Interviewer: The target is the DUF4251 domain-containing protein from Flavihumibacter petaseus.

Target sequence: MAALLLYLGSACGTPKEGSSEAAAANIVALVDSQTYQFTATQMNPQGGRSRILNTLYFVRVDKDKLSVDLPYVGRAYNASIGTSDSPLRFETNTFEQSVKEAKNGGREITIKPSGQNTDVRELFLTIFSNGAGTLNVTSNNRQSISFSGNVSSLPQKK

Starting nanobody, numbered sequentially along the chain: QVQLVESGGGSVQAGGSLRLSCVASGDTSSIYSVGWFRQAPGKEREGVAALVVRTGNPYYADSVKGRFTVSLDNAKNTVYLQMNSLKPEDTALYYCAAFYLDESYVTSGDDNKYWGQGTQVTVSA

In silico complex, binder last:
Amino acid sequence: MAALLLYLGSACGTPKEGSSEAAAANIVALVDSQTYQFTATQMNPQGGRSRILNTLYFVRVDKDKLSVDLPYVGRAYNASIGTSDSPLRFETNTFEQSVKEAKNGGREITIKPSGQNTDVRELFLTIFSNGAGTLNVTSNNRQSISFSGNVSSLPQKK
Amino acid sequence: QVQLVESGGGSVQAGGSLRLSCVASGDTSSIYSVGWFRQAPGKEREGVAALVVRTGNPYYADSVKGRFTVSLDNAKNTVYLQMNSLKPEDTALYYCAAFYLDESYVTSGDDNKYWGQGTQVTVSA
């Protein structure tokens, strides 16, 4: 719990345990152990208006498995069949992840899938100390698109 | 299961303000985020604002940024949408939705969310 949200009585060790430092350290551990999920709340297409998403969209890293389910709005580089409404959706066990400290005390994460089941070339995730993040998706055949959201541990079963 | 009840809708003149409430009941402890959505007649439903419960991080559609504020009162299990400087194009049925990440709360299909029934907002010129 961030100190700004407060409260109060709710913590017996009281507000001192809800600091953003503890949240940031937890996020770093998740990234380092490759057990994290970015959940997109806002989609930011190039040249279009940002939109609040109405369903669950994510990038999930679970050890050696990358799972991506994101919407897409934008332009394909060739006149293609129908509209460019195909989602950015795939899974792969073949990807590279590199992690770098960001200037703001957060992390910059580059994920490059190498499987042949996706047009996605790179997922670039910037994570801030409060858990907020921005994801930039670069594709071989479509305009880049970005998302705003939050990083968390993987959802639990049951 | 979770139930969501919206209230606070009504009619106002352009430039006015309204505050919508979304009261959650049931198993609310695992809600990941709450979003506000709206649907005007003849239009598709669009997201307006959202708030991640654990962090308090808010998100806004470009059309309402600077005019609308989403907030949370944990003690009352209530998410608010404060709507200022209302315009006729804000006229719509407003819904809240609660989103879950855990698979134990997933309904059939691919949706991880529960919807309220909506509250009407009408802004006259």
């Amino acid at each position: 719990m961030a100190a700004l949200l407060l409260y109060l009585g709710s913590a017996c060790g009281t507000p001192k345990e809800g600091s953003s430092e503890a949240a940031a350290a937890n996020i770093v551990a998740l990234v380092d152990s490759q057990t994290y999920q970015f959940t997109a709340t806002q989609m930011n297409p190039q040249g279009g208006r940002s939109r609040i998403l109405n369903t669950l969209y994510f990038v999930r890293v679970d050890k050696d498995k990358l799972s991506v389910d994101l919407p897409y709005v934008g332009r394909a580089y060739n006149a293609s069949i129908g509209t460019s409404d195909s989602p950015l959706r795939f899974e792969t066990n073949t990807f590279e992840q590199s992690v770098k400290e960001a200037k703001n005390g957060g992390r910059e994460i580059t994920i490059k899938p190498s499987g042949q089941n996706t047009d996605v070339r790179e997922l670039f995730l910037t994570i801030f100390s409060n858990g907020a993040g921005t994801l930039n998706v670069t594709s071989n055949n479509r305009q880049s698109i970005s998302f705003s959201g939050n990083v968390s541990s993987l959802p639990q079963k049951k | 299961q979770v139930q969501l009840v919206e209230s606070g809708g009504g009619s106002v003149q352009a430039g006015g303000s309204l505050r919508l409430s979304c009261v959650a009941s049931g198993d609310t402890s695992s809600i990941y985020s709450v979003g506000w959505f709206r649907q005007a007649p003849g239009k598709e439903r669009e997201g307006v604002a959202a708030l991640v419960v654990r962090t308090g991080n808010p998100y806004y559609a470009d059309s309402v940024k600077g005019r609308f504020t989403v907030s949370l009162d944990n003690a009352k299990n209530t998410v608010y949408l404060q709507m200022n400087s209302l315009k006729p194009e804000d006229t719509a049925l407003y819904y809240c939705a609660a989103f879950y990440l855990d698979e134990s709360y997933v309904t059939s299909g691919d949706d991880n969310k529960y919807w309220g029934q909506g509250t009407q907002v009408t802004v006259s010129a």

Designer: All structures and binding outcomes here are computed predictions, and none is an experimental measurement.

Interviewer: What does S104F/D111E do to the starting design?

Designer: It brings a large predicted loss. Both positions are in CDR3, where Ser104 has no lasting contact and Asp111 only grazes the target's Thr55. The variant has no reliable pose, and those sparse contacts don't explain why.

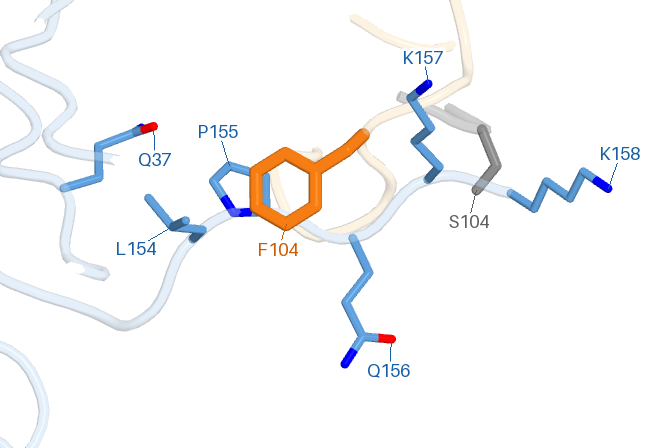
S104F overlaid on the earlier pose near target Pro155 to Lys158, with the old side chain gray, the new one orange and target residues blue. Dashes in these pictures mark polar contacts in a single prediction; the text counts only contacts that most of the models share.

Interviewer: How does N57H/L101V compare?

Designer: It is predicted to bind more weakly. Leu101 in CDR3 rests against the target's Thr39 and Pro155, whereas the shorter valine only brushes them, which may be the cost. In CDR2, Asn57 lightly touches target Asn130, Ala132 and Asn150, and histidine retains just the touch on Ala132.

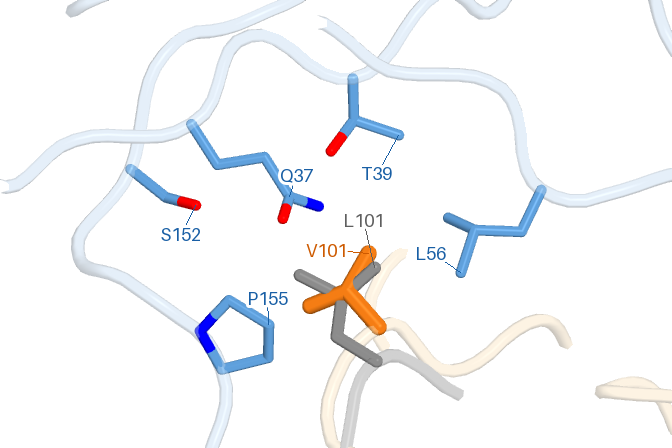
L101V with target Gln37, Thr39, Leu56 and Pro155.

Interviewer: And V52H/D111Q?

Designer: That pair is computed to be strongly unfavorable, with no dependable pose. Val52 in CDR2 sits against the target's Asn150, where a larger, polar ring may fit poorly. Asp111, at the edge of the interface, also loses its charge, so the cause stays open.

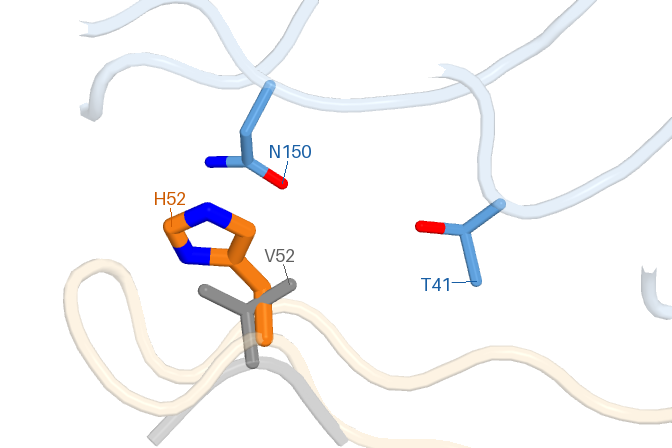
V52H overlaid on the earlier pose beside target Thr41 and Asn150.

Interviewer: What about two arginines, Y59R/L101R?

Designer: The predicted loss is large, and the complex cannot be placed with confidence. Tyr59 in CDR2 lies across the target's Thr41, Ser148 and Gly149, hydrogen bonding to the Gly149 backbone and to Asn150. Leu101 covers target Thr39 and Pro155. Flexible, charged side chains probably suit these uncharged surfaces poorly.

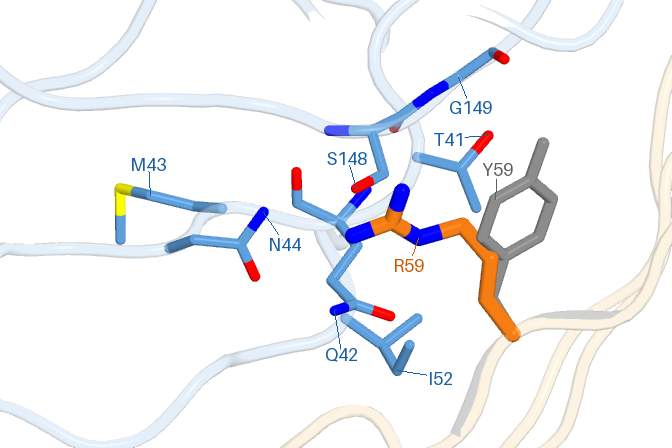
Y59R overlaid on the earlier pose near target Thr41, Ser148 and Gly149.

Interviewer: Where does V52Y/D102V land?

Designer: It is predicted to bind far more weakly, without a trustworthy pose. Tyrosine may crowd the spot against target Asn150 that the compact Val52 fills. But Asp102 in CDR3, which skims the target's Pro155 and Gln156, becomes hydrophobic at the same time and could contribute.

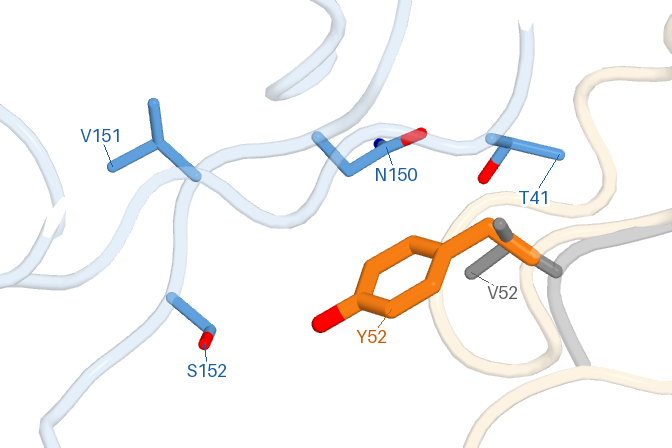
V52Y overlaid on the earlier pose near target Thr41 and Asn150.

Interviewer: What happens with Y59R/S104T?

Designer: A large predicted loss, with no settled pose. Ser104 makes no stable contact and threonine is a modest substitution, so I suspect the removal of the Tyr59 ring and its hydrogen bonds.

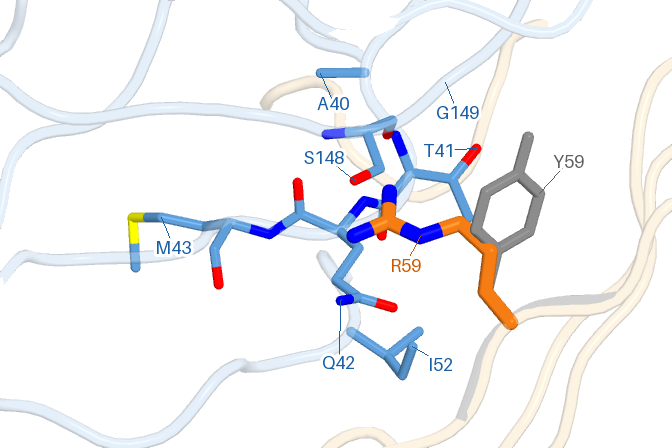
Y59R overlaid on the earlier pose beside target Thr41, Gln42 and Gly149.

Interviewer: How about D102P/E103P in CDR3?

Designer: This is computed to be highly unfavorable, and the binding pose becomes uncertain. Asp102 and Glu103 only brush the target's Pro155 to Lys157 stretch. Consecutive prolines restrict the backbone, though, and might bend the loop that positions the binder's Leu101.

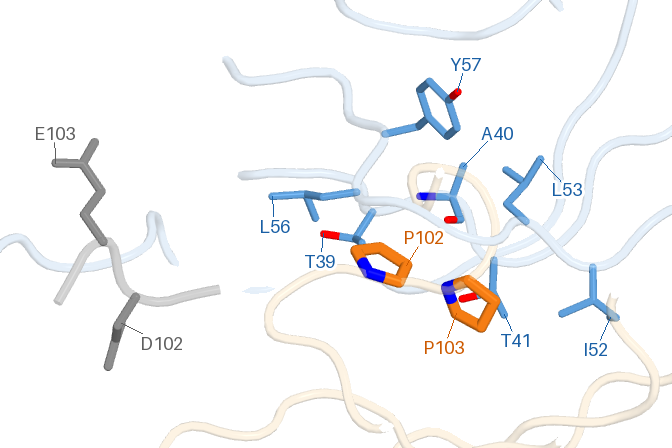
D102P/E103P overlaid on the earlier pose near target Thr39, Ile52 and Leu56.

Interviewer: What comes of Y59H/K113Y?

Designer: Binding is predicted to be much weaker, with no convincing pose. Histidine keeps a ring at binder position 59 but lacks tyrosine's reach and hydroxyl. Tyrosine also replaces Lys113 in CDR3, which hydrogen bonds to the backbone of target Asn54. Either change could be responsible.

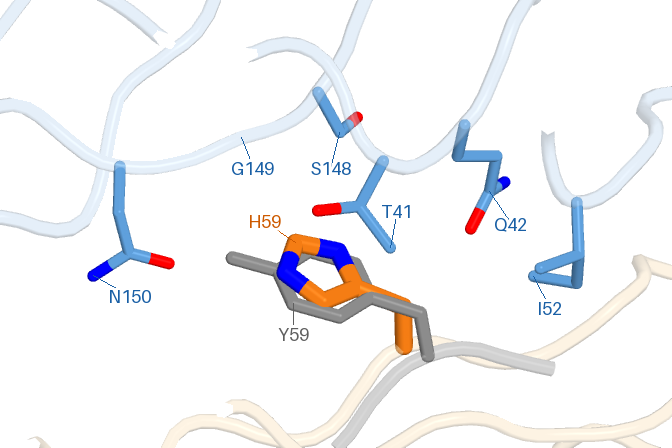
Y59H with target Thr41, Ser148, Gly149 and Asn150.

Interviewer: And S33L/E103K?

Designer: The pair gives a predicted gain and becomes the working design. Ser33 in CDR1 has no consistent contact, while leucine reaches the target's Thr41. Glu103 grazes target Gln156 and Lys157, and its lysine replacement holds no contact. New nonpolar packing on the threonine is a plausible reason, although this trial doesn't separate the two changes.

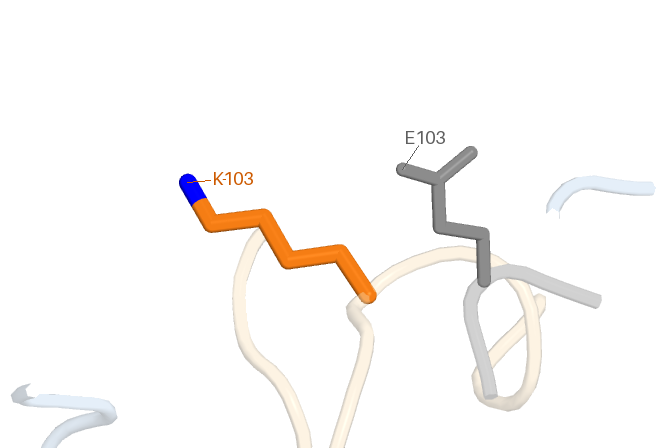
E103K with the old binder overlaid on the new pose and no target residue near enough to draw.

Interviewer: From there, what does Y32H/N57R do?

Designer: Predicted binding is about the same, so the working design stays. Tyr32 in CDR1 leans on target Thr39, which histidine scarcely touches. Asn57, by now hydrogen bonded to target Asn130, gives way to an arginine that meets Ala132 and bonds to the Gly149 backbone. The pose moves, and the binder's Asp102 gains a salt bridge to target Arg60 while Tyr59 loses its bond to target Asn150. The exchanges appear to cancel.

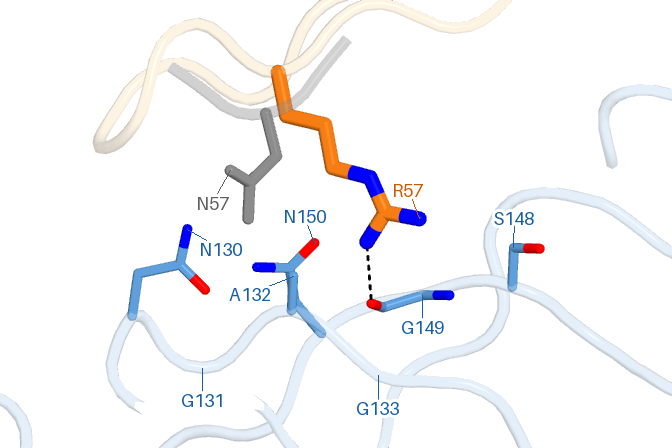
N57R with target Asn130, Ala132 and Gly149.

Interviewer: How does S104W/N112F fare?

Designer: It is predicted to bind more weakly. In the working design, Ser104 lies against the target's Lys158. Tryptophan instead contacts target Arg60, Pro155 and Lys157, and its backbone hydrogen bonds to Arg60. Further along CDR3, phenylalanine loses Asn112's faint touch on target Leu56. The contacts don't readily explain the loss, and a broader footprint is no guarantee of a predicted gain.

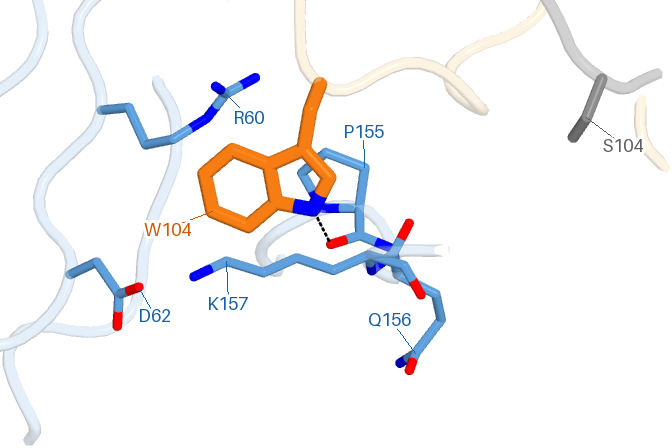
S104W near target Arg60, Pro155 and Lys157, with the old binder overlaid on the new pose.

Interviewer: What about T55V/Y59R in CDR2?

Designer: The result is a large predicted loss and no reliable pose. The binder's Thr55 only skims target Asn130 and Asn150, and valine is similar in size. Y59R has now fared badly with three different partners, which points to the missing tyrosine without isolating it.

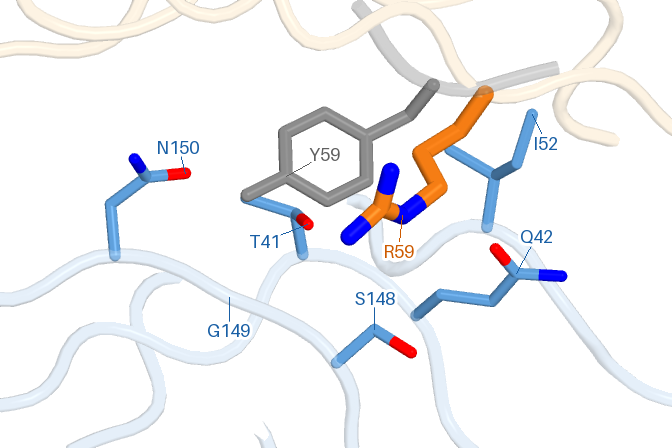
Y59R with target Thr41, Ser148, Gly149 and Asn150.

Interviewer: What does R54G/T107E bring?

Designer: It is predicted to bind more tightly, and both changes join the working design. Arg54 in CDR2 just grazes target Ala23, and neither the new glycine nor either residue at CDR3 position 107 holds a contact. The gains lie elsewhere in CDR3. The Leu101 backbone hydrogen bonds to target Gln37, Asp102 forms a salt bridge with target Arg60, and Ser104 bonds to the backbone of target Lys158. Glycine's flexibility or the lower positive charge might let the binder settle differently, but that is inference.

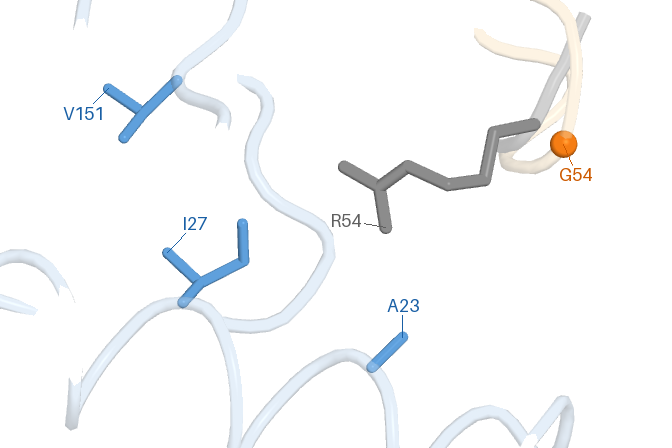
R54G with target Ala23, Ile27 and Val151.

Interviewer: And Y32T/Y100R?

Designer: Predicted binding is essentially unchanged, and neither change is kept. Threonine gives up Tyr32's contact with target Thr39, and arginine loses the light touch of CDR3's Tyr100 on target Leu56. The framework's Glu46 gains a salt bridge to target Arg49, perhaps offsetting the hydrogen bonds that the binder's Asn57 and Leu101 lose.

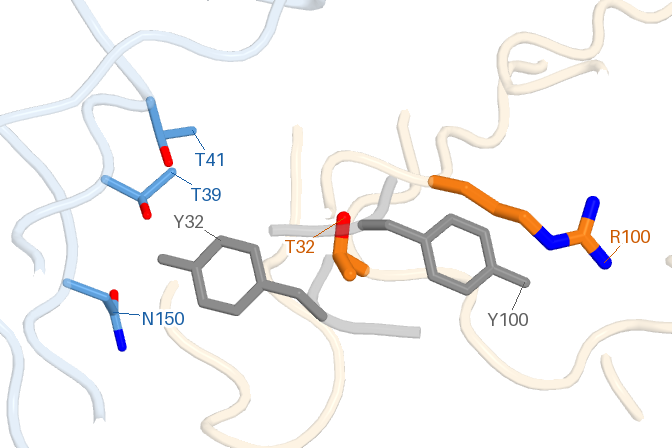
Y32T/Y100R with target Thr39, Thr41 and Asn150.

Interviewer: How does Y59I/D102S turn out?

Designer: It is computed to be strongly unfavorable. Isoleucine contacts target Ile52 but abandons Tyr59's packing and hydrogen bonds around target Thr41, Gly149 and Asn150. Serine cannot keep Asp102's salt bridge to target Arg60 and only brushes Pro155. The pose shifts too, and the framework's Tyr60 loses its backbone bond to target Gln42. Two likely anchors go together, so their shares are unknown.

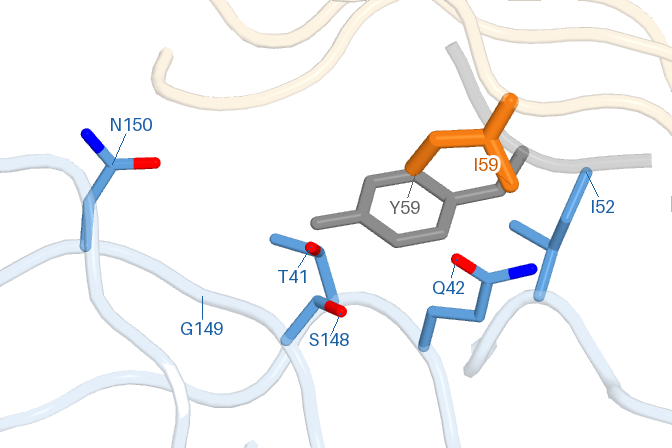
Y59I with target Thr41, Ile52, Gly149 and Asn150.

Interviewer: What follows from L33A/K103L?

Designer: A large predicted loss, leaving no credible pose. Alanine is probably too short to reproduce Leu33's contact with target Thr41. Lys103 only grazes target Leu56 in the working design, but replacing its charge with a greasy side chain could also matter.

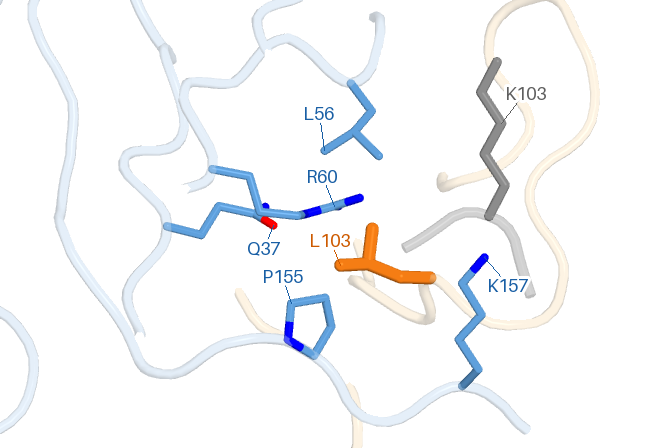
K103L overlaid on the earlier pose near target Leu56, Arg60 and Pro155.

Interviewer: And Y32K/L33F in CDR1?

Designer: The variant is predicted to bind far more weakly, and its pose is unresolved. Tyr32 and Leu33 cover the target's Thr39 and Thr41. Earlier variants replace Tyr32 with little net effect, so I suspect phenylalanine's bulk or lysine's charge more than the absent tyrosine.

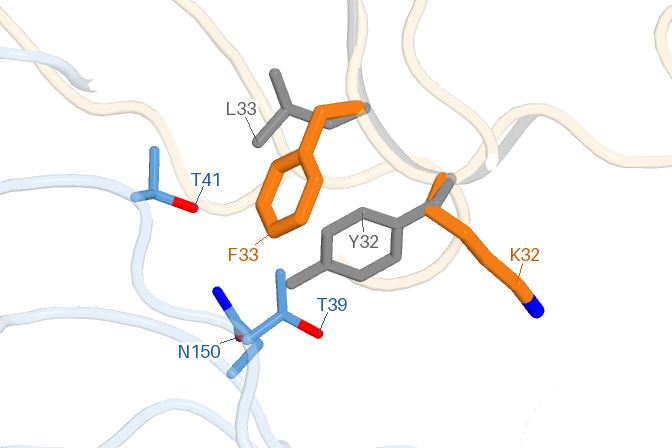
Y32K/L33F overlaid on the earlier pose beside target Thr39, Thr41 and Asn150.

Interviewer: What does G54A/S104R do?

Designer: It produces a predicted loss. Neither glycine nor alanine at binder position 54 holds a target contact. Arginine drops Ser104's hydrogen bond to the target's Lys158 backbone and merely skims Lys157. The binder also loses the Leu101 bond to target Gln37 and the Asp102 contacts with target Arg60 and Pro155. Repulsion from the target's lysines or a stiffer CDR2 could be behind this.

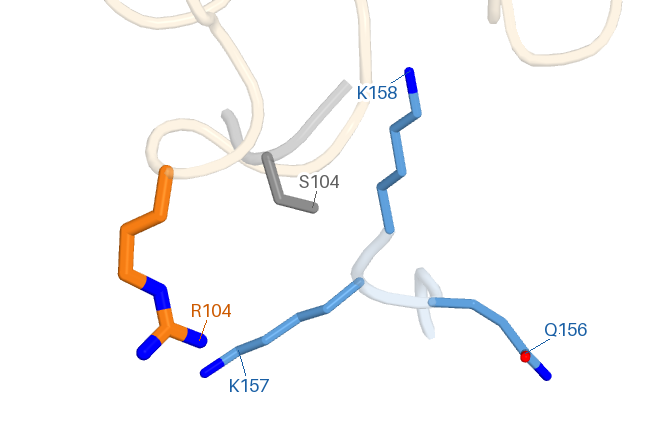
S104R with target Gln156, Lys157 and Lys158.

Interviewer: Which design is best overall?

Designer: The one carrying S33L/R54G/E103K/T107E. It is predicted to bind far more tightly than the start, and its interface is modelled with confidence.

Final sequence: QVQLVESGGGSVQAGGSLRLSCVASGDTSSIYLVGWFRQAPGKEREGVAALVVGTGNPYYADSVKGRFTVSLDNAKNTVYLQMNSLKPEDTALYYCAAFYLDKSYVESGDDNKYWGQGTQVTVSA

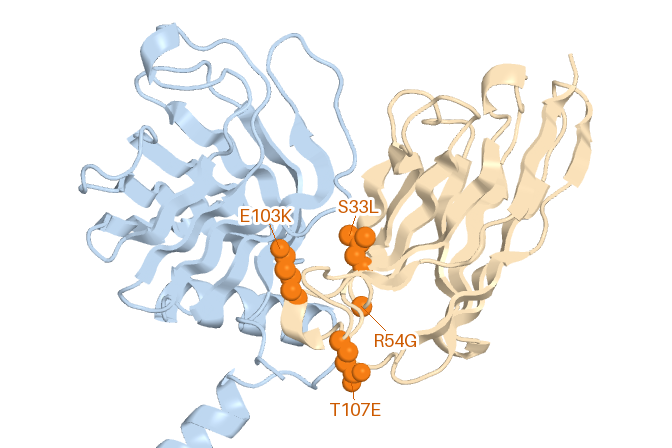
The whole final complex, with the target pale blue, the binder pale orange and side chains that differ from the start as orange spheres.

Interviewer: What does this target want from a binder?

Designer: Since the changes come in pairs, each preference is an inference. On the target's strands, the predictions favor tyrosine at binder position 59, lying over Thr41, Ser148 and Gly149 and supplying hydrogen bonds. Around it they favor aliphatic side chains of matching size, with Leu33 on target Thr41, Val52 on target Asn150, and Leu101 on target Thr39 and Pro155.

Toward the target's basic residues, they favor an acidic Asp102 facing Arg60 and a small, polar Ser104 bonding to the Lys158 backbone. The binder's Tyr105 adds a bond to the backbone of target Gln156, while its Phe37, Phe99 and Lys113 hold target Asn54. Gly54 and Glu107 may help the binder indirectly, and position 32 appears to have some latitude.

The predictions disfavor variants that replace Tyr59, put rings at position 52, shrink or enlarge Leu33, place consecutive prolines in CDR3, or add bulk at position 104.